A binder for the DUF2442 domain-containing protein from Coriobacteriia faces a mixed chemical problem. The site sets aromatic rings among charged side chains and backbone groups, mostly on loops, so a partner must cover greasy surfaces while satisfying the polar atoms beside them.

The target sequence is: MKWVCGLKILSVEPTEKGTLVMKWSDDSMRVFDPMPRLKGDFMDRLRDPGYFKKVRITEFGDAVEWPGGQDFAPESLYENSVLLSAAE

The starting design is a 93-residue minibinder: SEEERKMRAEAAKLKKEMQTLIKNAEKAMAAAKRLGMPDHPERIQSNYNKLTQGVTFVETNPLSPESAAGLKEVIAASKKVLAKMDKIFAAAQ

Co-folded model of the target and the binder:
């Protein structure tokens, strides 16, 4: 059932450059840059490096979120991320 | 069969739950607009789309244990996102 069994995020690592390195359940590693998408005071909180690093995967693995309630949709995280080349 | 009847009853129950959450998601997104919060949590739009697709799915396909589990997960995630939005909106007022 392809629509009911969506991709899951297995790990997320915030980087010092303000990006997210994610491993997804399709075995892809992807880098997502949230900074161009921040569009208001609520989301601008993510520009603070100390706050940015508090990211965690949501309970069902469908998204990432921060303690103040900021999140990104799974479609944004996947479709707007760059696939990393496989490391040998 | 009894398995088919159970699955049809569960599909009807899940459909009702999803329809309620669809209405609540629409209200939450409308509230975000009224409060001038264009950067409200993105996850609600994603869950709204999944809930809408889930209703169409149960209307056009037999429910299986696998699809029921997936729908229950979307329902649970949607409830959490809506609760989060309620807290964010209360703090903004």
């Amino acid at each position: 059932m392809k629509w009911v069994c969506g991709l899951k995020i297995l790990s997320v690592e915030p980087t010092e450059k303000g990006t997210l390195v994610m491993k997804w359940s399709d075995d892809s590693m992807r880098v997502f840059d949230p900074m161009p998408r921040l569009k208001g005071d609520f989301m601008d909180r993510l520009r603070d490096p100390g706050y940015f690093k508090k990211v965690r995967i949501t309970e069902f693995g469908d998204a990432v979120e921060w303690p103040g309630g900021q999140d990104f949709a799974p479609e944004s995280l996947y479709e707007n991320s760059v696939l990393l080349s496989a490391a040998e | 069969s009894e398995e088919e009847r159970k699955m049809r009853a569960e599909a009807a129950k899940l459909k009702k739950e999803m329809q309620t959450l669809i209405k609540n998601a629409e209200k939450a997104m409308a509230a975000a607009k009224r409060l001038g919060m264009p950067d409200h949590p993105e996850r609600i739009q994603s869950n709204y789309n999944k809930l809408t697709q889930g209703v169409t799915f149960v209307e056009t396909n037999p429910l299986s244990p696998e699809s029921a589990a997936g729908l229950k997960e979307v329902i649970a995630a949607s409830k959490k996102v809506l609760a989060k939005m309620d807290k964010i909106f209360a703090a903004a007022q």

All structures and outcomes here are predicted by computer, and none is measured. At the start, the binder meets the target through its second and third helices. Each mutant is compared with the parent, meaning the best design so far.

What does E42H+K84H do to the starting design? It ranks far worse. In the parent, binder Glu42 hydrogen-bonds to target Asp71, Ala73 and Ser76, while binder Lys84 forms salt bridges with target Glu65 and Asp71. Histidine, short and mostly neutral, is probably a poor substitute for that lysine, but the mutant cannot be placed reliably on the target.

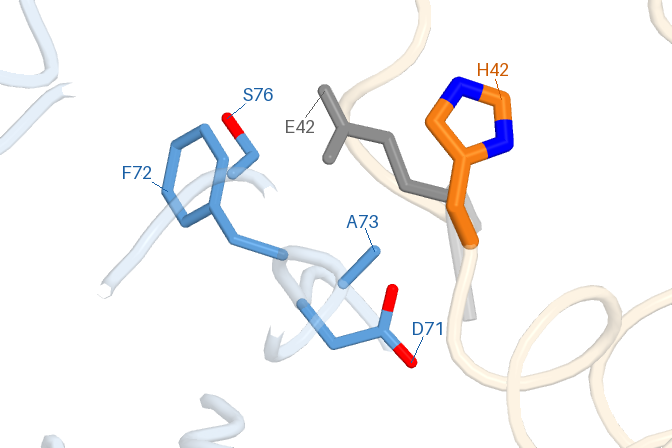
E42H beside target Asp71, Phe72, Ala73 and Ser76, with the old side chain gray, the new one orange and target residues blue. In every panel, a dashed line is a polar contact in that particular model; the text counts only contacts that most of the models share.

How does R43P+Q53S fare? This pair is expected to hurt badly, and its docking is uncertain. Binder Arg43 normally pairs with target Asp62, whereas binder Gln53 only grazes target Trp3. Proline removes the charge and can distort helix 2, making it the likelier cause.

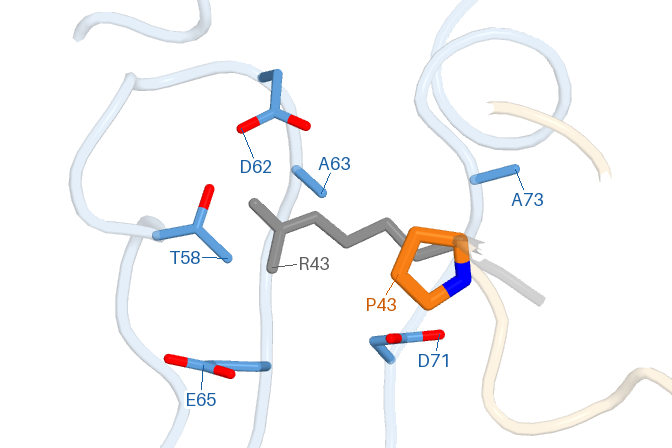
R43P, laid onto the parent's pose, near target Thr58, Asp62, Ala63 and Asp71.

What follows from E73F+K84E? The mutant ranks far worse, with no dependable binding geometry. Binder Glu73 gives up the charge that pairs with target Lys8, and binder position 84 turns negative where it faced target Glu65 and Asp71. Lost attraction and new repulsion plausibly combine.

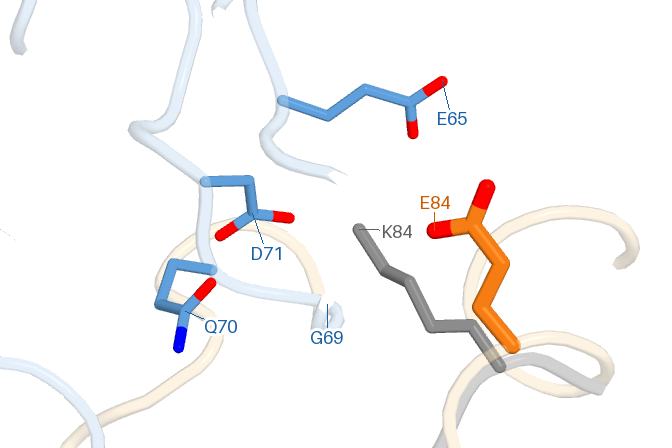
K84E with target Glu65, Gly69, Gln70 and Asp71.

Where does D39E+E42N+E73Q+A76G rank? Far below the parent, and the prediction settles on no clear complex. In the parent, binder Asp39 hydrogen-bonds to the backbone of target Phe42 and Met43, and binder Glu73 and Ala76 rest against target Phe60. The changes alter reach, remove two charges and put flexible glycine in helix 3, and any of these could matter.

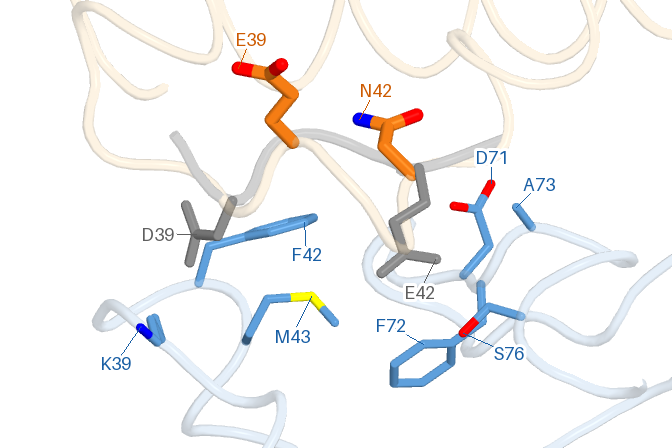
E42N and D39E among target Phe42, Met43, Asp71, Ala73 and Ser76.

What is the effect of Q53R+S67D? It ranks better and becomes the parent. Binder Arg53 lies against target Trp3, which glutamine only brushed. Binder Ser67 touched target Met1, but Asp67 contacts target Lys2 and Trp3 and hydrogen-bonds to the Trp3 backbone. Binder Phe57 also gains contact with target Lys2. A closer hold on the target's N-terminus may explain the gain, though neither change is tested alone.

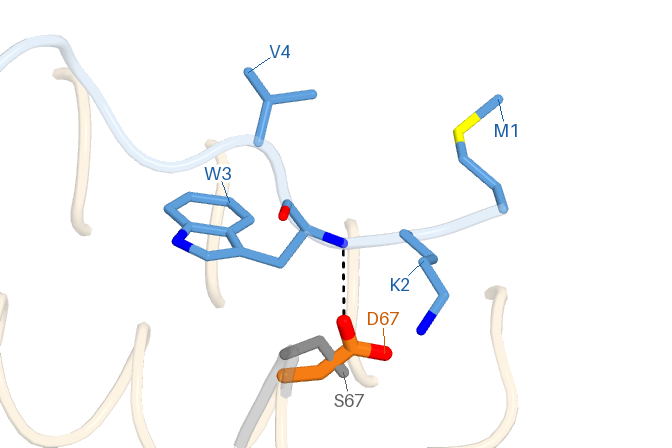
S67D beside target Met1, Lys2, Trp3 and Val4.

Does G54I+E73W help or hurt? It is expected to hurt greatly. Binder Ile54 makes fuller contact with target Trp3 than glycine did, and binder Trp73 still meets target Phe60, but the salt bridge to target Lys8 disappears. Binder Glu42 and Arg43 also shift their contacts. Extra hydrophobic bulk apparently does not make up for what is disturbed.

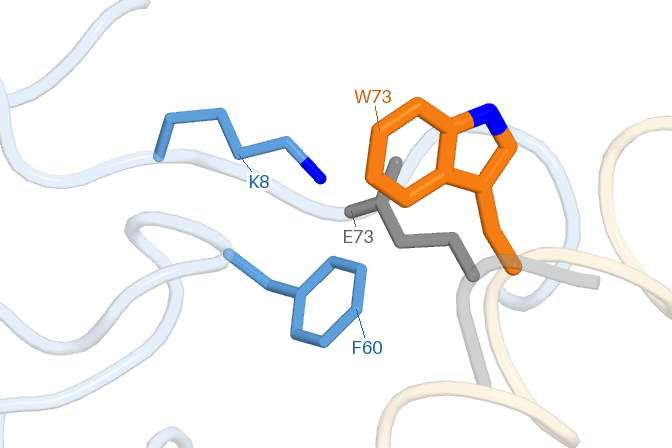
E73W with target Lys8 and Phe60.

How does M37F+E73K compare with the parent? It ranks worse. Binder Met37, in a loop, leans on target Phe42, while Phe37 finds no lasting contact in this mutant. Binder Lys73 keeps touching target Phe60 but cannot pair with target Lys8, which again suggests that the negative charge matters.

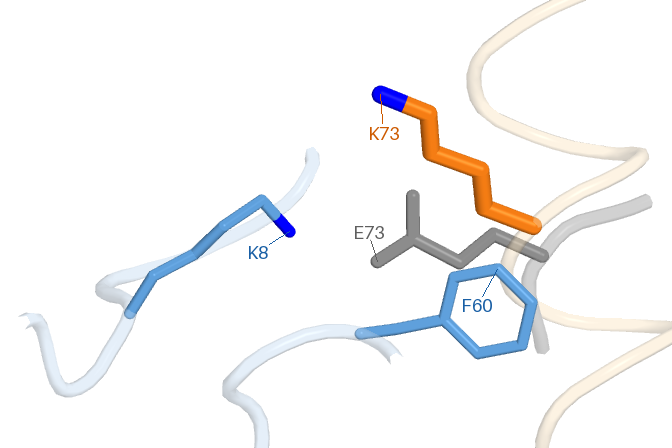
E73K with target Lys8 and Phe60.

What happens with E42K+L71M? The ranking falls steeply. Binder Lys42 retains the backbone hydrogen bond to target Asp71 but loses glutamate's contacts with target Phe72, Ala73 and Ser76. Binder Met71 touches target Trp3 as leucine did, while binder Arg53 leaves that residue and Val74 joins it. Either site could be responsible.

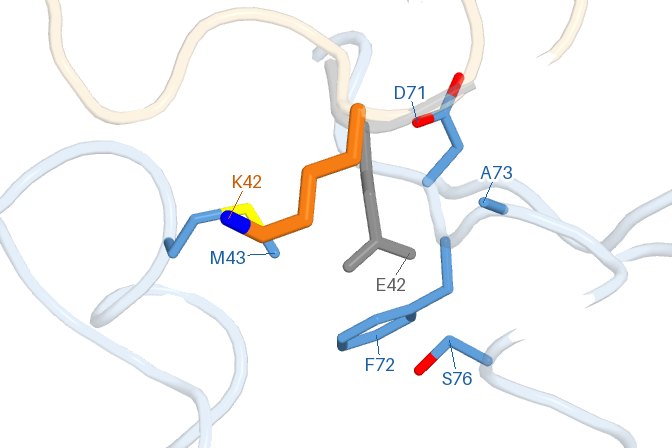
E42K near target Asp71, Phe72, Ala73 and Ser76.

What about L71V+I88N? This mutant ranks far worse. Binder Val71 still reaches target Trp3, but binder Asn88 only skims target Phe42 and Gly69, where isoleucine sat snugly. A small polar amide probably covers the aromatic ring poorly. Binder Glu42 also loses contacts.

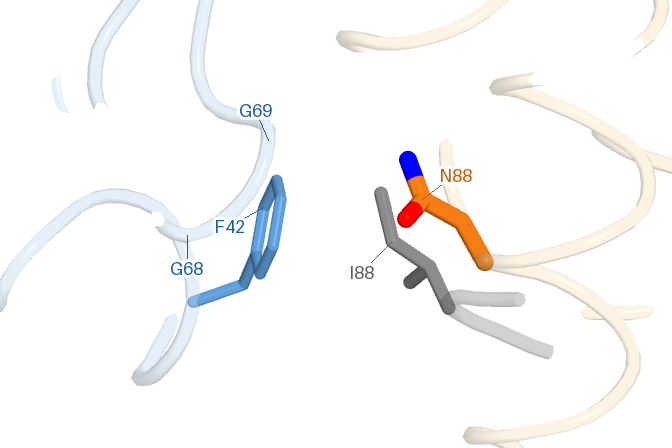
I88N beside target Phe42, Gly68 and Gly69.

Which way does N61V+I88Y move the design? It is expected to hurt. Binder Val61 improves on asparagine's faint contact with target Met1. Binder Tyr88 hydrogen-bonds to the backbone of target Gly69 but leaves target Phe42, and binder Lys84 loses its own bond to Gly69. The new hydrogen bond thus looks like a trade that also costs packing.

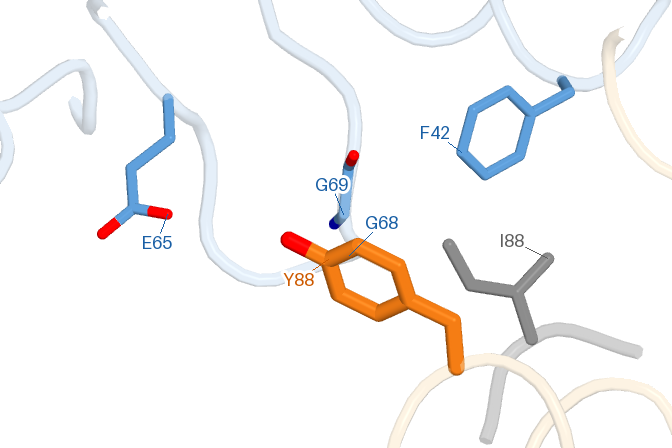
I88Y with target Phe42, Glu65, Gly68 and Gly69.

What comes of G54L+L71I? It ranks below the parent. Binder Leu54 settles against target Val4, while binder Ile71 gives up leucine's contact with target Trp3 and hardly reaches Val4. Binder Arg53 loses Trp3 too, and binder Phe57 loses target Lys2. Shape, as well as greasiness, seems to count around the tryptophan.

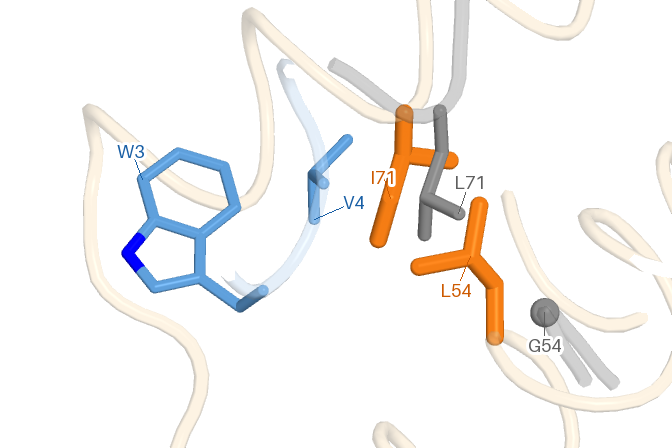
G54L and L71I near target Trp3 and Val4.

How does K80H+K84R turn out? Worse than the parent. Binder His80 hydrogen-bonds to target Glu65 in place of lysine's salt bridge to target Glu59. Binder Arg84 keeps the Glu65 bridge and bonds to the backbone of target Trp66, but loses target Asp71 and Gly69. Converging on one acid may be less useful than the lysines' wider spread.

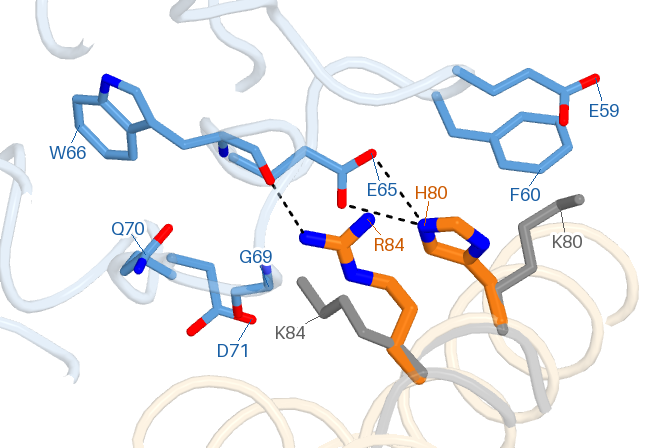
K84R and K80H among target Glu59, Glu65, Trp66 and Asp71.

What does N47H+F57Y+D67W+K80S bring? A much worse ranking. Binder His47 gains a hydrogen bond to target Asp62, but binder Tyr57 loses phenylalanine's hold on target Met1, Lys2 and Trp3. Binder Trp67 lacks aspartate's bond to the Trp3 backbone, and binder Ser80 cannot form the salt bridge to target Glu59. These losses probably outweigh the gain.

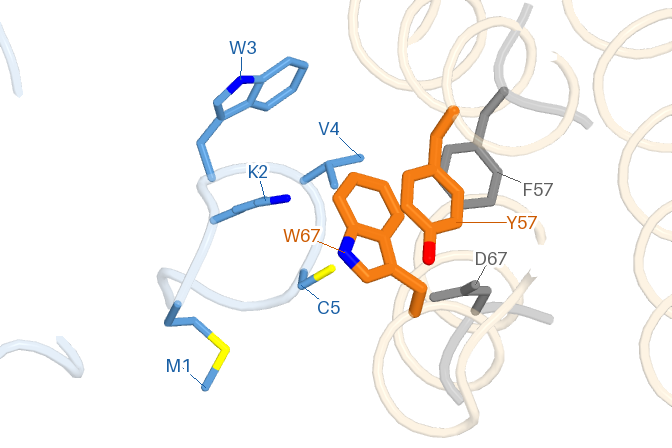
D67W and F57Y beside target Met1, Lys2, Trp3 and Val4.

Where does E10L+M37F+D39N+N47Q rank? Better than the parent, so all four changes carry forward. Binder Asn39 bonds to the backbone of target Arg37, replacing aspartate's bonds to target Gly40, Phe42 and Met43. Binder Phe37 rests on target Phe42 this time, joined by binder His40. Binder Arg43 gains a salt bridge to target Asp71 as binder Glu42 sheds contacts. Binder Leu10 has no steady partner and Gln47 only grazes target Asp62, so the rearrangement around Phe42 is a plausible but unproven cause.

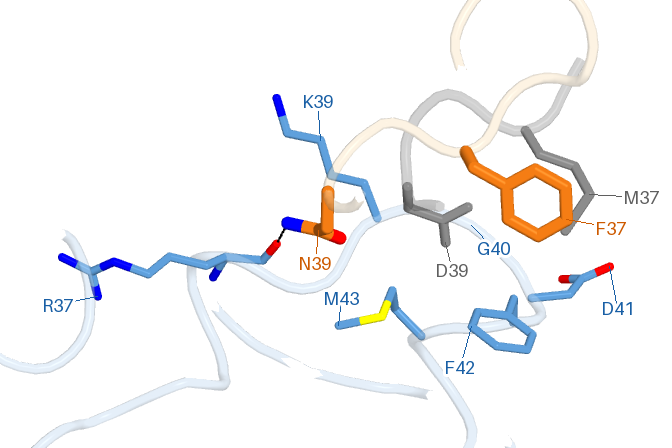
D39N and M37F with target Arg37, Gly40, Phe42 and Met43.

Does F37I+S46N help or hurt? It is expected to hurt severely. Binder Asn46 keeps serine's hydrogen bond to target Glu75 and also touches target Ala73. Binder Ile37, however, loses target Phe42, and binder Pro38 loses target Lys39. The binder's loop may fit less well, although the larger residue at 46 could share the blame.

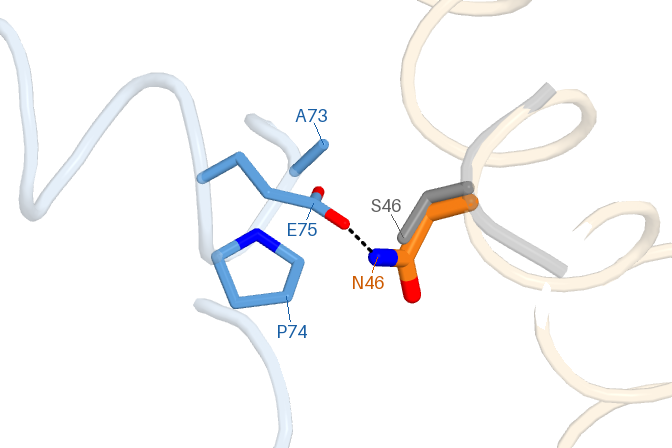
S46N beside target Ala73, Pro74 and Glu75.

What is the result of N39Q+R43N+S46L+F57W? It ranks far worse and yields no trustworthy placement. Binder Asn43 cannot reproduce arginine's salt bridges to target Asp62 and Asp71, nor can binder Leu46 supply serine's hydrogen bond to target Glu75. Those are likely costs, but they cannot be separated from the added bulk at binder positions 39 and 57.

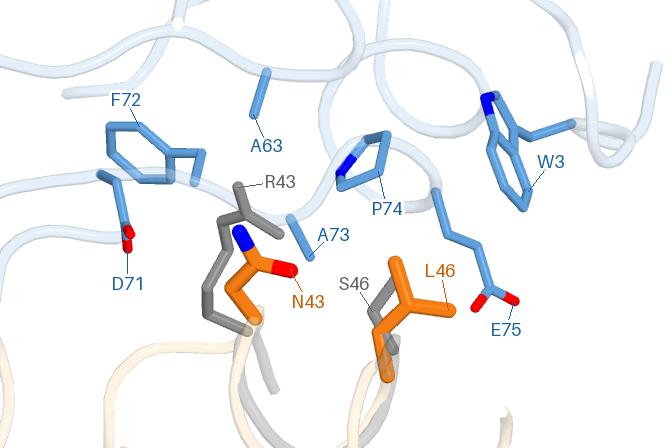
R43N and S46L near target Ala63, Asp71, Pro74 and Glu75.

How does P41Y+A69E fare? It is expected to help, and both changes are kept. Neither binder position has a lasting target contact before or after. Elsewhere, binder Asn39 gains target Phe72, binder His40 bonds to the backbone of target Gly69, and binder Arg43 meets target Ala63. Removing proline might let helix 2 adjust, but direct contacts do not explain the result.

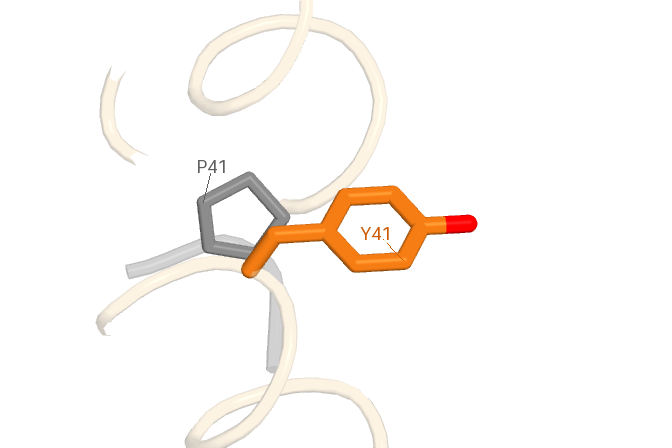
P41Y, with no target residue close enough to be drawn.

What does F37M+F57N+L71V+I88K do? The mutant ranks far worse, and its position on the target is unresolved. In the parent, binder Phe37 and Ile88 cover target Phe42, while binder Phe57 and Leu71 cover target Trp3. Smaller or more polar replacements probably disturb both patches at once.

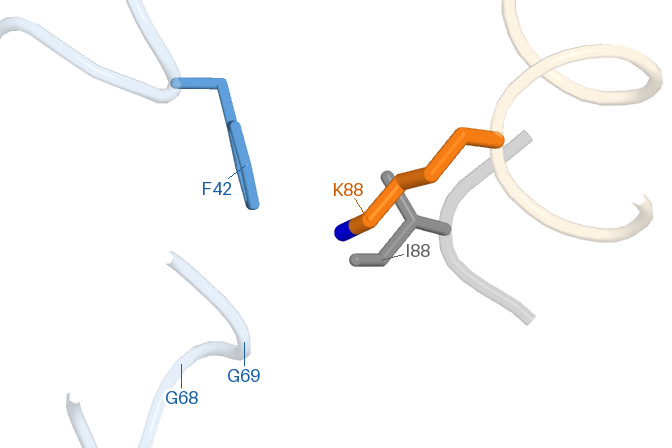
I88K beside target Phe42, Gly68 and Gly69.

The best design overall carries E10L+M37F+D39N+P41Y+N47Q+Q53R+S67D+A69E. It ranks far better than the start, and its interface is predicted with confidence.

Its sequence is: SEEERKMRALAAKLKKEMQTLIKNAEKAMAAAKRLGFPNHYERIQSQYNKLTRGVTFVETNPLSPEDAEGLKEVIAASKKVLAKMDKIFAAAQ

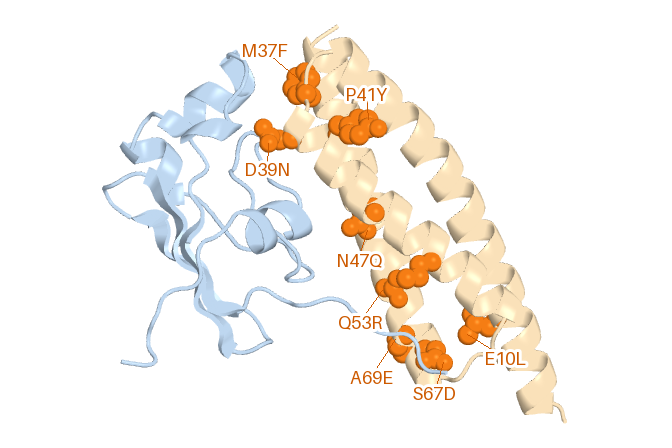
The final complex, with the target pale blue, the binder pale orange and side chains that differ from the start as orange spheres.

The predictions favor a binder that covers three aromatic residues and pairs the charges around them, though every mutant combines changes, so single-position preferences are inferences. Target Trp3 is best surrounded by binder Phe57, Leu71, Val74 and the long side chain of Arg53, with Asp67 accepting a backbone hydrogen bond. Target Phe42 takes packing from binder Phe37, His40 and Ile88, with Asn39 bonding to nearby target backbone. Target Phe60 rests against the binder's small Ala76 and Ala77 and its Glu73.

Among the charges, the favored binder offers Arg43 to target Asp62 and Asp71, Lys50 to target Asp62, Lys80 to target Glu59, and Lys84 to target Glu65 and Asp71. Binder Glu73 and Glu66 answer target Lys8 and Lys2, and binder Ser46 offers a hydroxyl to target Glu75. In the binder, the predictions argue against removing or reversing the charges at 43, 73, 80 and 84, putting polar groups at 57 or 88, and replacing Glu42. Even mild swaps, such as another hydrophobic residue for Leu71 or arginine for Lys84, appear only in mutants that rank worse.